# Designing a minibinder against a phage tail assembly protein

Trp86 stands out on this target: a large aromatic residue in a loop near the end of the chain, between Phe85 and Phe87. Beside this greasy loop lie helices carrying Val46, Leu47 and Val77, along with the charged residues Asp71, Glu74 and Arg78. A binder here has to satisfy both oily and polar neighbors.

The target is a phage tail assembly protein from Chitinibacteraceae. The binder is a 71-residue minibinder that meets it with helices 1 and 3. All structures and outcomes below were computed, and none has been tested at the bench.

Target sequence: MNQDIQFPLVVTLSKPLRFGEEDITELRLREPCAGDFRVLANPQAVLASSLDLAAELAGLPSSVLDRLNTDDTEAVVRAVNPFLFWFR

Starting binder, the first reference: SEKEMEQAREIHLAALLVQIRAVKYGLTEEEAWNLFKEKAEKIAPDNPELLQESLEKYKPDIEAFMEELNN

Predicted starting complex, target first:
């Protein structure tokens, strides 16, 4: 695993997300702890689980990330992928 | 092994990217599944056990996603 990752990991959004009265222009992902990975135990919703992890690390409700455009969704998924534990 | 862990991580990412690209480009379920298989085969050409496990793992996930997307 890459030991050079600096937290918070910042994903700049190409299209701001509305959260309440505010526009979110970036996601700031904190360092995950072991409990954060429980969302990855569901094998039936891999993309949704990855977005739920990103939302947890950003401190946002998952519903906020449901409005990401596809380019920003890809950026978020690429950002969280190094934190994922692969089963075997 | 570390190589197998990297391959598994890349295949997981491929599954996610295929679902995102299905939305972006309007792929059918068959197109999305075939794209995932192609990506997985390129990622782990030398590990057929990992490939088989990955296809079994991600097929229901991709199928469920595509059914939701198209309905």

## p.Lys57Phe

The first variant replaced Lys57, on helix 3 of the binder, with phenylalanine. Its predicted binding was improved, and it became the reference. Lys57 had made no steady contact with the target. Phe57 lightly touched the target's Pro43 and Val46, perhaps because an aromatic ring suits this oily edge better than a charge does.

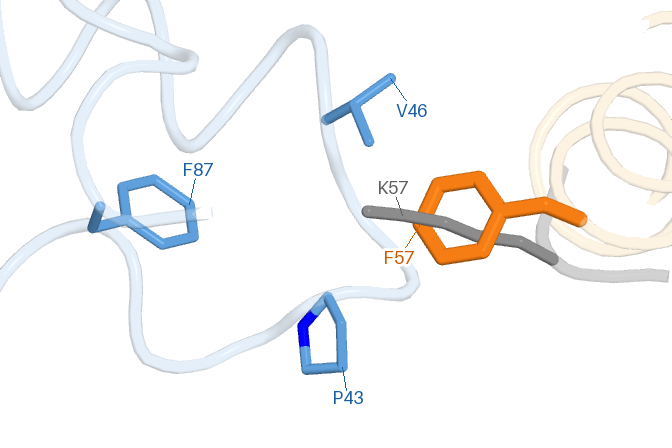
Close-up of p.Lys57Phe near target residues Pro43, Val46 and Phe87, with the old side chain in gray, the new one in orange and the target in blue. The close-ups each come from a single predicted structure, whose polar contacts are dashed; the text follows the consensus of the predictions, so the two can differ.

## p.His12Gln

Next, His12 on binder helix 1 became glutamine. This variant outperformed the reference in silico by a large margin and took its place. His12 had packed against the target's Val46 and Leu84. The Gln12 side chain instead hydrogen-bonded to Asn81 and to the backbone of Asn81 and Leu84, while also packing on Leu84 and Trp86. Its polar amide probably suits this mixed surface. Elsewhere, Phe57 now reached Trp86 and Phe87, and Tyr58 met Phe87.

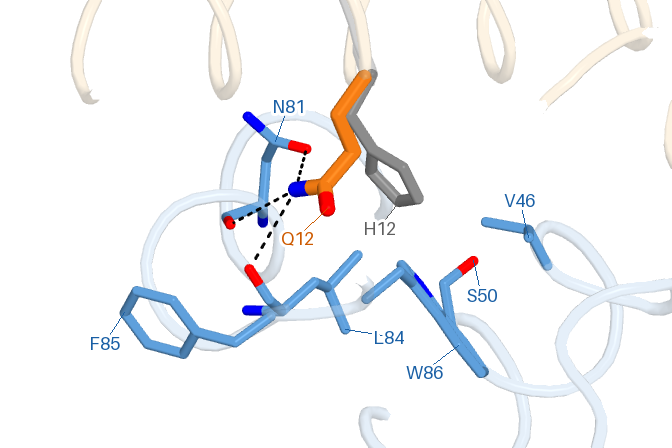
Close-up of p.His12Gln near target residues Val46, Ser50, Asn81, Leu84, Phe85 and Trp86.

## p.Leu13Ala

Leu13, one position along helix 1, was cut back to alanine. The edit was predicted to weaken binding greatly, so the reference stayed. Leu13 had packed on the target's Arg78 and Asn81, whereas Ala13 made only faint contact with Asn81. The likely reason is size: alanine is too small to fill the space leucine had occupied.

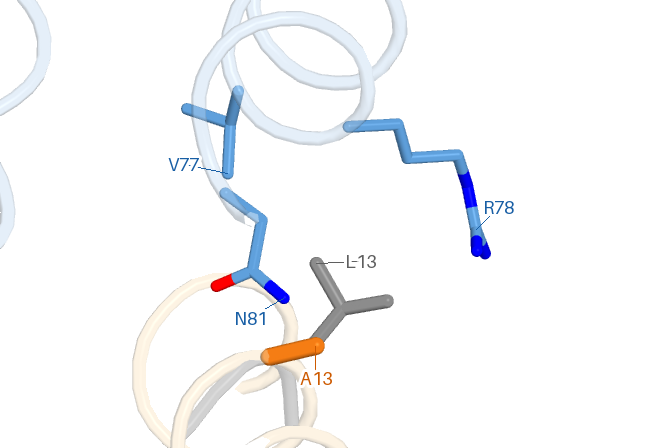
Close-up of p.Leu13Ala near target residues Val77, Arg78 and Asn81.

## p.Leu17Lys

Here Leu17, also on helix 1, became lysine. The variant was much less likely to bind, by the model, and was set aside. Leu17 had packed against the target's Glu74. Lys17 sat close to Arg78 instead, placing two positive charges near each other, and repulsion between them may have contributed to the drop.

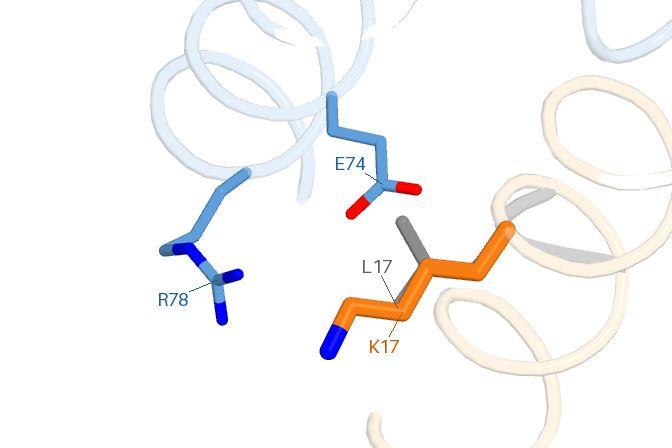
Close-up of p.Leu17Lys near target residues Glu74 and Arg78.

## p.Tyr58Val

On helix 3, Tyr58 was changed to valine. Predicted binding was sharply reduced, and the reference did not change. Tyr58 had packed on the target's Phe87, but Val58 had no steady partner. Neighboring Phe57 gained packing on Val46, which evidently did not make up the difference. Losing the aromatic ring is a plausible cause.

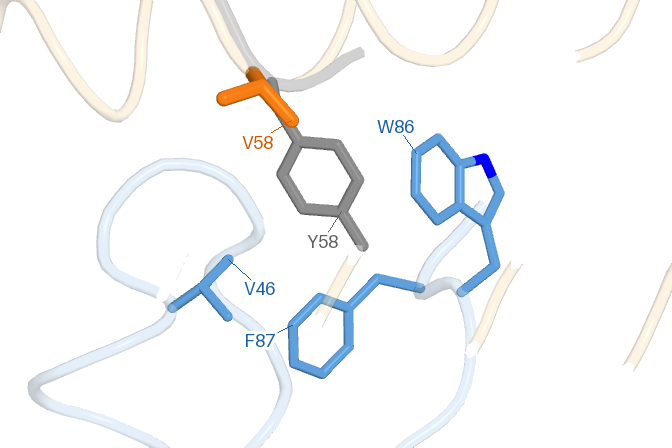
Close-up of p.Tyr58Val near target residues Val46, Trp86 and Phe87.

## p.Gln19Lys

Gln19, on helix 1, became lysine. This variant underperformed badly in silico and was not carried forward. The contacts explain this only in part, since both Gln19 and Lys19 packed on the target's Leu47. The losses came elsewhere: Val23 no longer packed on Thr70, and Asp61 lost its packing on Gln44 and its hydrogen bond to the backbone of Ala45. Glu53 gained packing on Phe87.

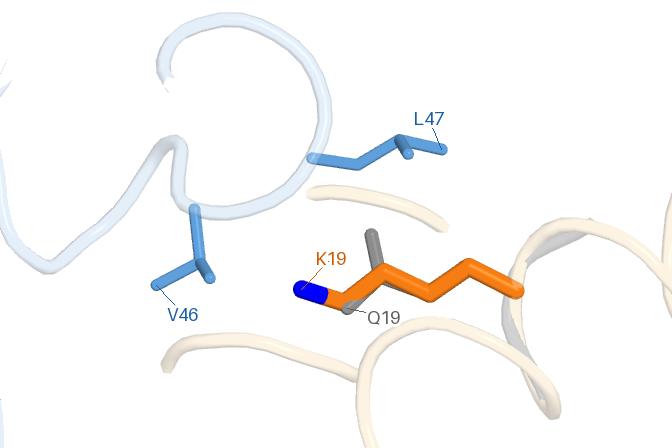
Close-up of p.Gln19Lys near target residues Val46 and Leu47.

## p.Arg21Lys

Arg21, further along helix 1, was swapped for lysine, keeping the positive charge. Predicted binding was essentially unchanged, and the reference stayed. Arg21 had formed a salt bridge with the target's Glu74 while lying close to the like-charged Arg78. Lys21 made no steady contact with either, so a lost attraction and a relieved repulsion may roughly have canceled.

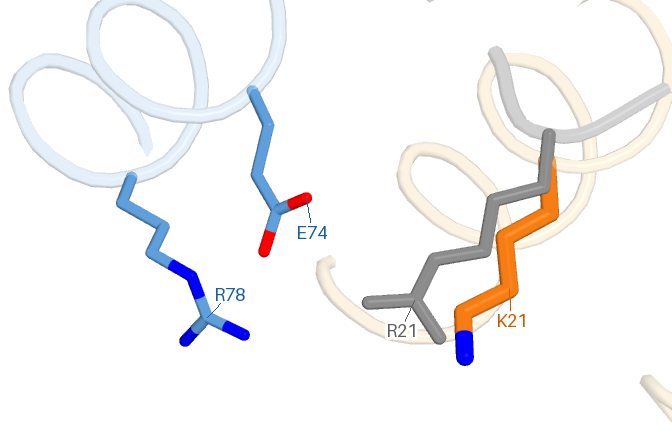
Close-up of p.Arg21Lys near target residues Glu74 and Arg78.

## p.Arg9Tyr, p.Gln12Val and p.Leu13Thr

Three helix 1 edits came together: Arg9 to tyrosine, Gln12 to valine and Leu13 to threonine. The combination was predicted to destabilize the complex severely, and the reference held. In the reference, Arg9 and Gln12 both hydrogen-bonded around the target's Asn81 and Leu84, and Leu13 packed on Arg78 and Asn81. None of the three new side chains could be placed with confidence, so the individual effects cannot be separated.

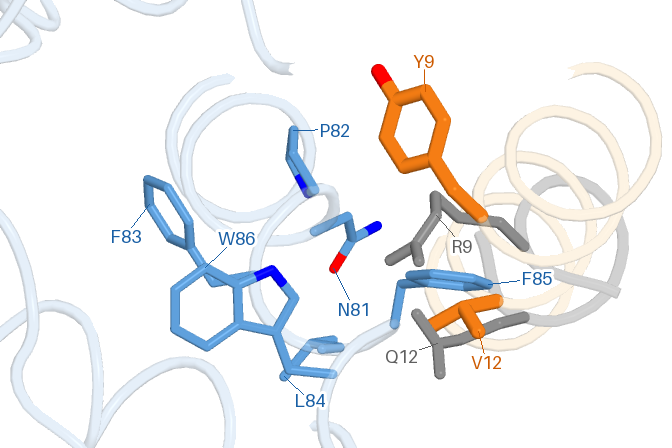
Close-up of p.Arg9Tyr and p.Gln12Val near target residues Asn81, Pro82, Phe83, Leu84, Phe85 and Trp86.

## p.Tyr58Glu

Position 58 was edited again, this time from tyrosine to glutamate. The variant was far less likely to bind, by the model, and was dropped. As with valine, packing on the target's Phe87 vanished. Phe57 also lost Trp86 and Phe87, turning to Arg88, and Gln12 lost its hydrogen bond to the backbone of Asn81. A charged side chain is probably a poor substitute for an aromatic one here.

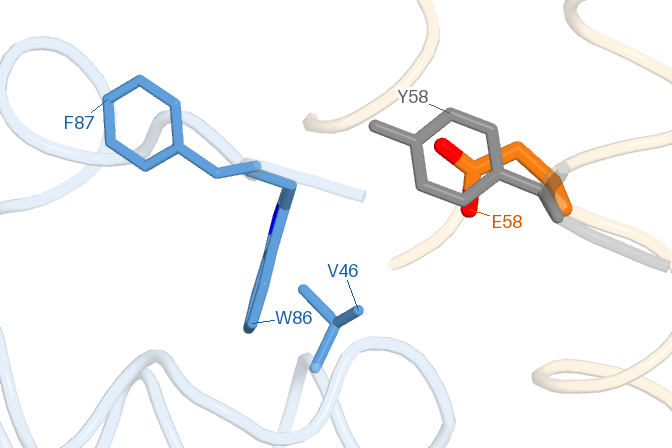
Close-up of p.Tyr58Glu near target residues Val46, Trp86 and Phe87.

## p.Leu16Glu

Leu16, on helix 1, became glutamate. Despite the added charge, predicted binding was about level with the reference, which was kept. Leu16 had packed on the target's Val46, Leu47 and Val77. Glu16 kept the first two and added a hydrogen bond to Ser50. Gln12 lost its hydrogen bonds to Asn81 and its packing on Leu84, but gained Val46. Gains and losses may have balanced.

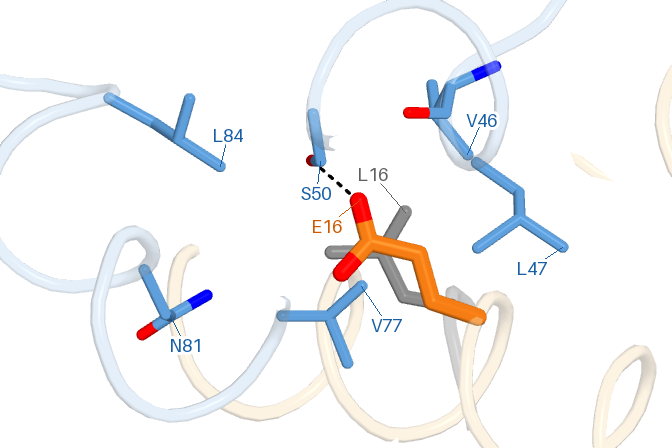
Close-up of p.Leu16Glu near target residues Val46, Leu47, Ser50, Val77, Asn81 and Leu84.

## p.Arg9Tyr

The tyrosine edit at position 9 was then tried alone. It was still predicted to weaken binding greatly, so it was not adopted. The backbone hydrogen bond from residue 9 to the target's Asn81 survived. The Arg9 side chain's hydrogen bonds to the backbone of Asn81, Pro82 and Leu84 did not, nor did its packing on Pro82; Tyr9 packed on Arg88 instead. Losing the Pro82 contact may be part of the cause.

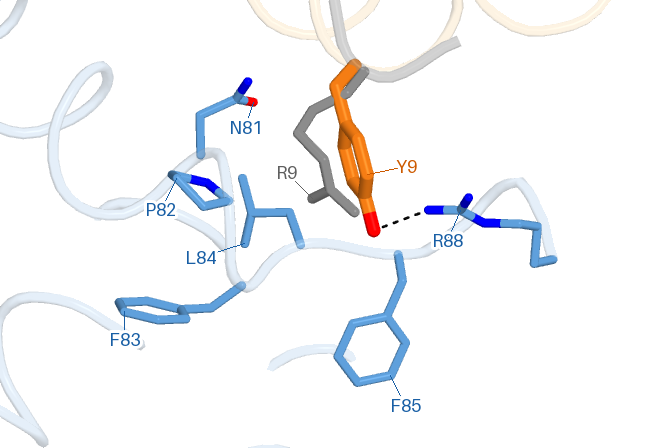
Close-up of p.Arg9Tyr near target residues Asn81, Pro82, Phe83, Leu84, Phe85 and Arg88.

## p.Phe57Ile

Phe57 was changed to isoleucine, which is oily but not aromatic. Predicted binding was reduced, and the reference remained. Phe57 had packed on the target's Pro43, Trp86 and Phe87, while Ile57 held none of them steadily. Gln12 also lost Trp86, and Asp61 lost its hydrogen bond to the backbone of Ala45. The flat ring seems to matter here, beyond greasiness alone.

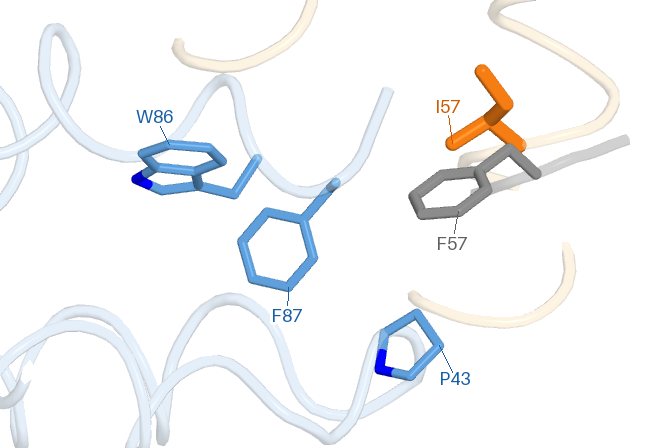
Close-up of p.Phe57Ile near target residues Pro43, Trp86 and Phe87.

## p.Ala8Leu, p.Lys24Leu and p.Tyr58Trp

This variant combined Ala8 to leucine and Lys24 to leucine on helix 1 with Tyr58 to tryptophan on helix 3. It underperformed the reference in silico and was left behind. Leu8 added packing on the target's Phe87, and Trp58 moved from Phe87 to Val46. Leu24 still packed on Thr70 but, having no charge, lost the salt bridge to Asp71. That loss may have hurt, though the edits cannot be judged separately.

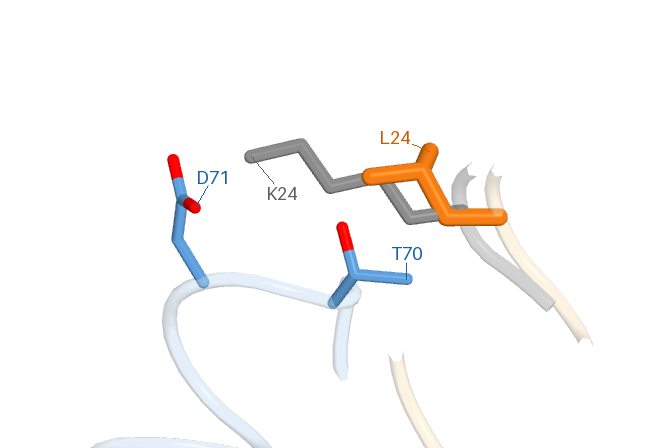
Close-up of p.Lys24Leu near target residues Thr70 and Asp71.

## p.Arg9Gln, p.Leu16Ala and p.Lys59Arg

Another trio followed: Arg9 to glutamine and Leu16 to alanine on helix 1, and Lys59 to arginine on helix 3. Together they were predicted to strengthen binding, and this variant became the reference. Gln9 kept the backbone hydrogen bond to the target's Asn81 and the packing on Pro82, but not arginine's side-chain hydrogen bonds. Ala16 kept only Val46, and residue 59 had no steady contact before or after. Meanwhile Ala8 and Leu50 gained Trp86, Leu13 gained Val77, and Tyr58 lost Phe87. Which edit helped remains unclear.

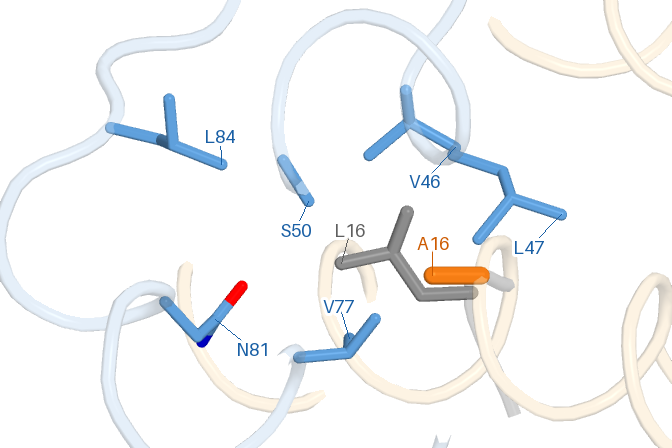
Close-up of p.Leu16Ala near target residues Val46, Leu47, Ser50, Val77, Asn81 and Leu84.

## p.Glu56Ala

Glu56, on helix 3, was trimmed to alanine. The model saw no real difference in binding, and the reference stayed. Neither side chain had a steady contact with the target, which fits the flat result.

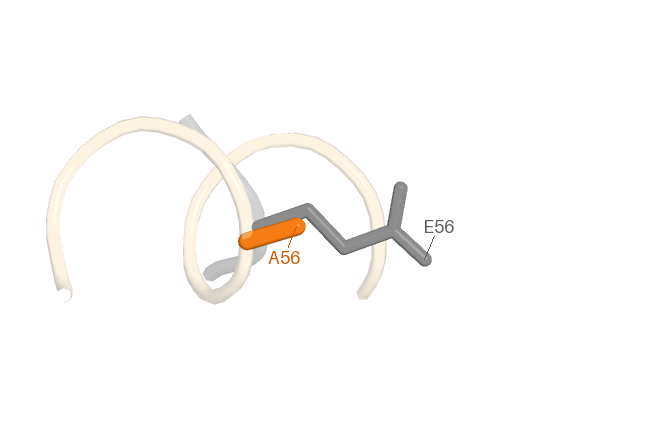
Close-up of p.Glu56Ala, with no target residue close enough to be drawn.

## p.Gln9Arg, p.Gln12His and p.Gln19Leu

The last variant changed three glutamines on helix 1: Gln9 to arginine, Gln12 to histidine and Gln19 to leucine. It was predicted to bind far less well, and the reference was retained. Arg9 kept its backbone hydrogen bond to the target's Asn81 but lost Pro82. His12 packed on Val46 and Leu84 without glutamine's hydrogen bonds to Asn81 and to the backbone of Asn81 and Trp86. Leu19 still packed on Leu47. The lost polar contacts at position 12 may have contributed, but the edits were not separated.

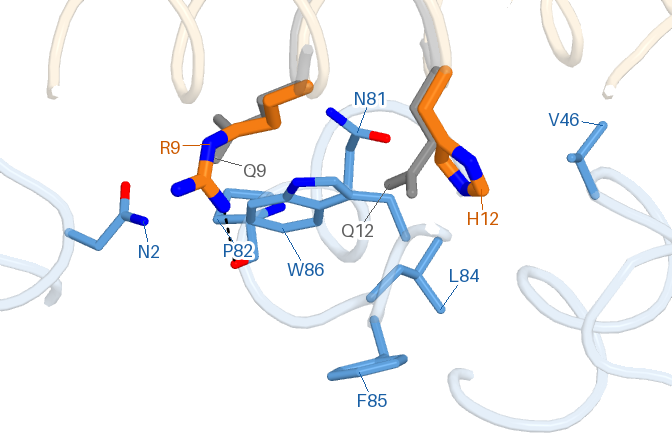
Close-up of p.Gln12His and p.Gln9Arg near target residues Asn2, Val46, Asn81, Pro82, Leu84, Phe85 and Trp86.

## The best design

The best design overall was the variant that introduced Gln9, Ala16 and Arg59, on top of the earlier Phe57 and Gln12. It is predicted to bind far better than the starting binder.

Final binder sequence: SEKEMEQAQEIQLAAALVQIRAVKYGLTEEEAWNLFKEKAEKIAPDNPELLQESLEFYRPDIEAFMEELNN

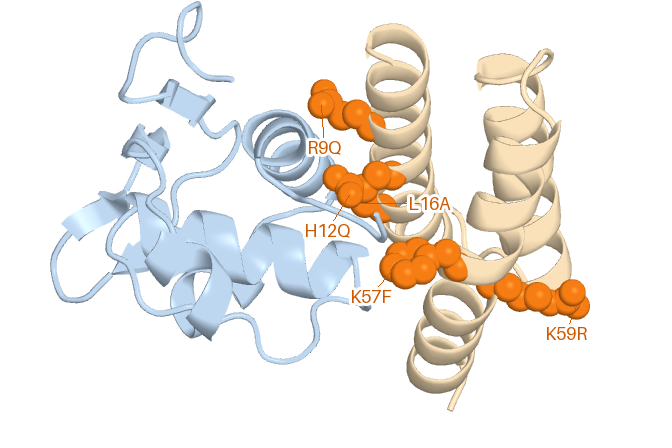
The whole final complex, with the target in pale blue, the binder in pale orange and the side chains that differ from the start as orange spheres.

## What this target wants from a binder

The predictions favor a helix 1 that mixes polar and oily side chains. Glutamine at position 12 has the clearest support, hydrogen-bonding around Asn81 while packing on Leu84. Leucine is favored at 13 and 17; shrinking the first or charging the second cost a great deal. Position 9 seems to want a side chain that stays on Pro82, and tyrosine is best avoided. Gln19 is worth keeping over lysine, while leucine there was tested only in company. Lys24 pairs with Asp71, though its value was never isolated.

On helix 3, the predictions favor aromatic residues facing the Trp86 loop: phenylalanine at 57, and tyrosine at 58 rather than valine or glutamate. Tryptophan at 58 remains an open question.

Positions 16, 21 and 56 look more forgiving, which leaves them free for other design needs. Ile20, Asp61 and Phe65 also touch the target but were never edited, so their importance is untested.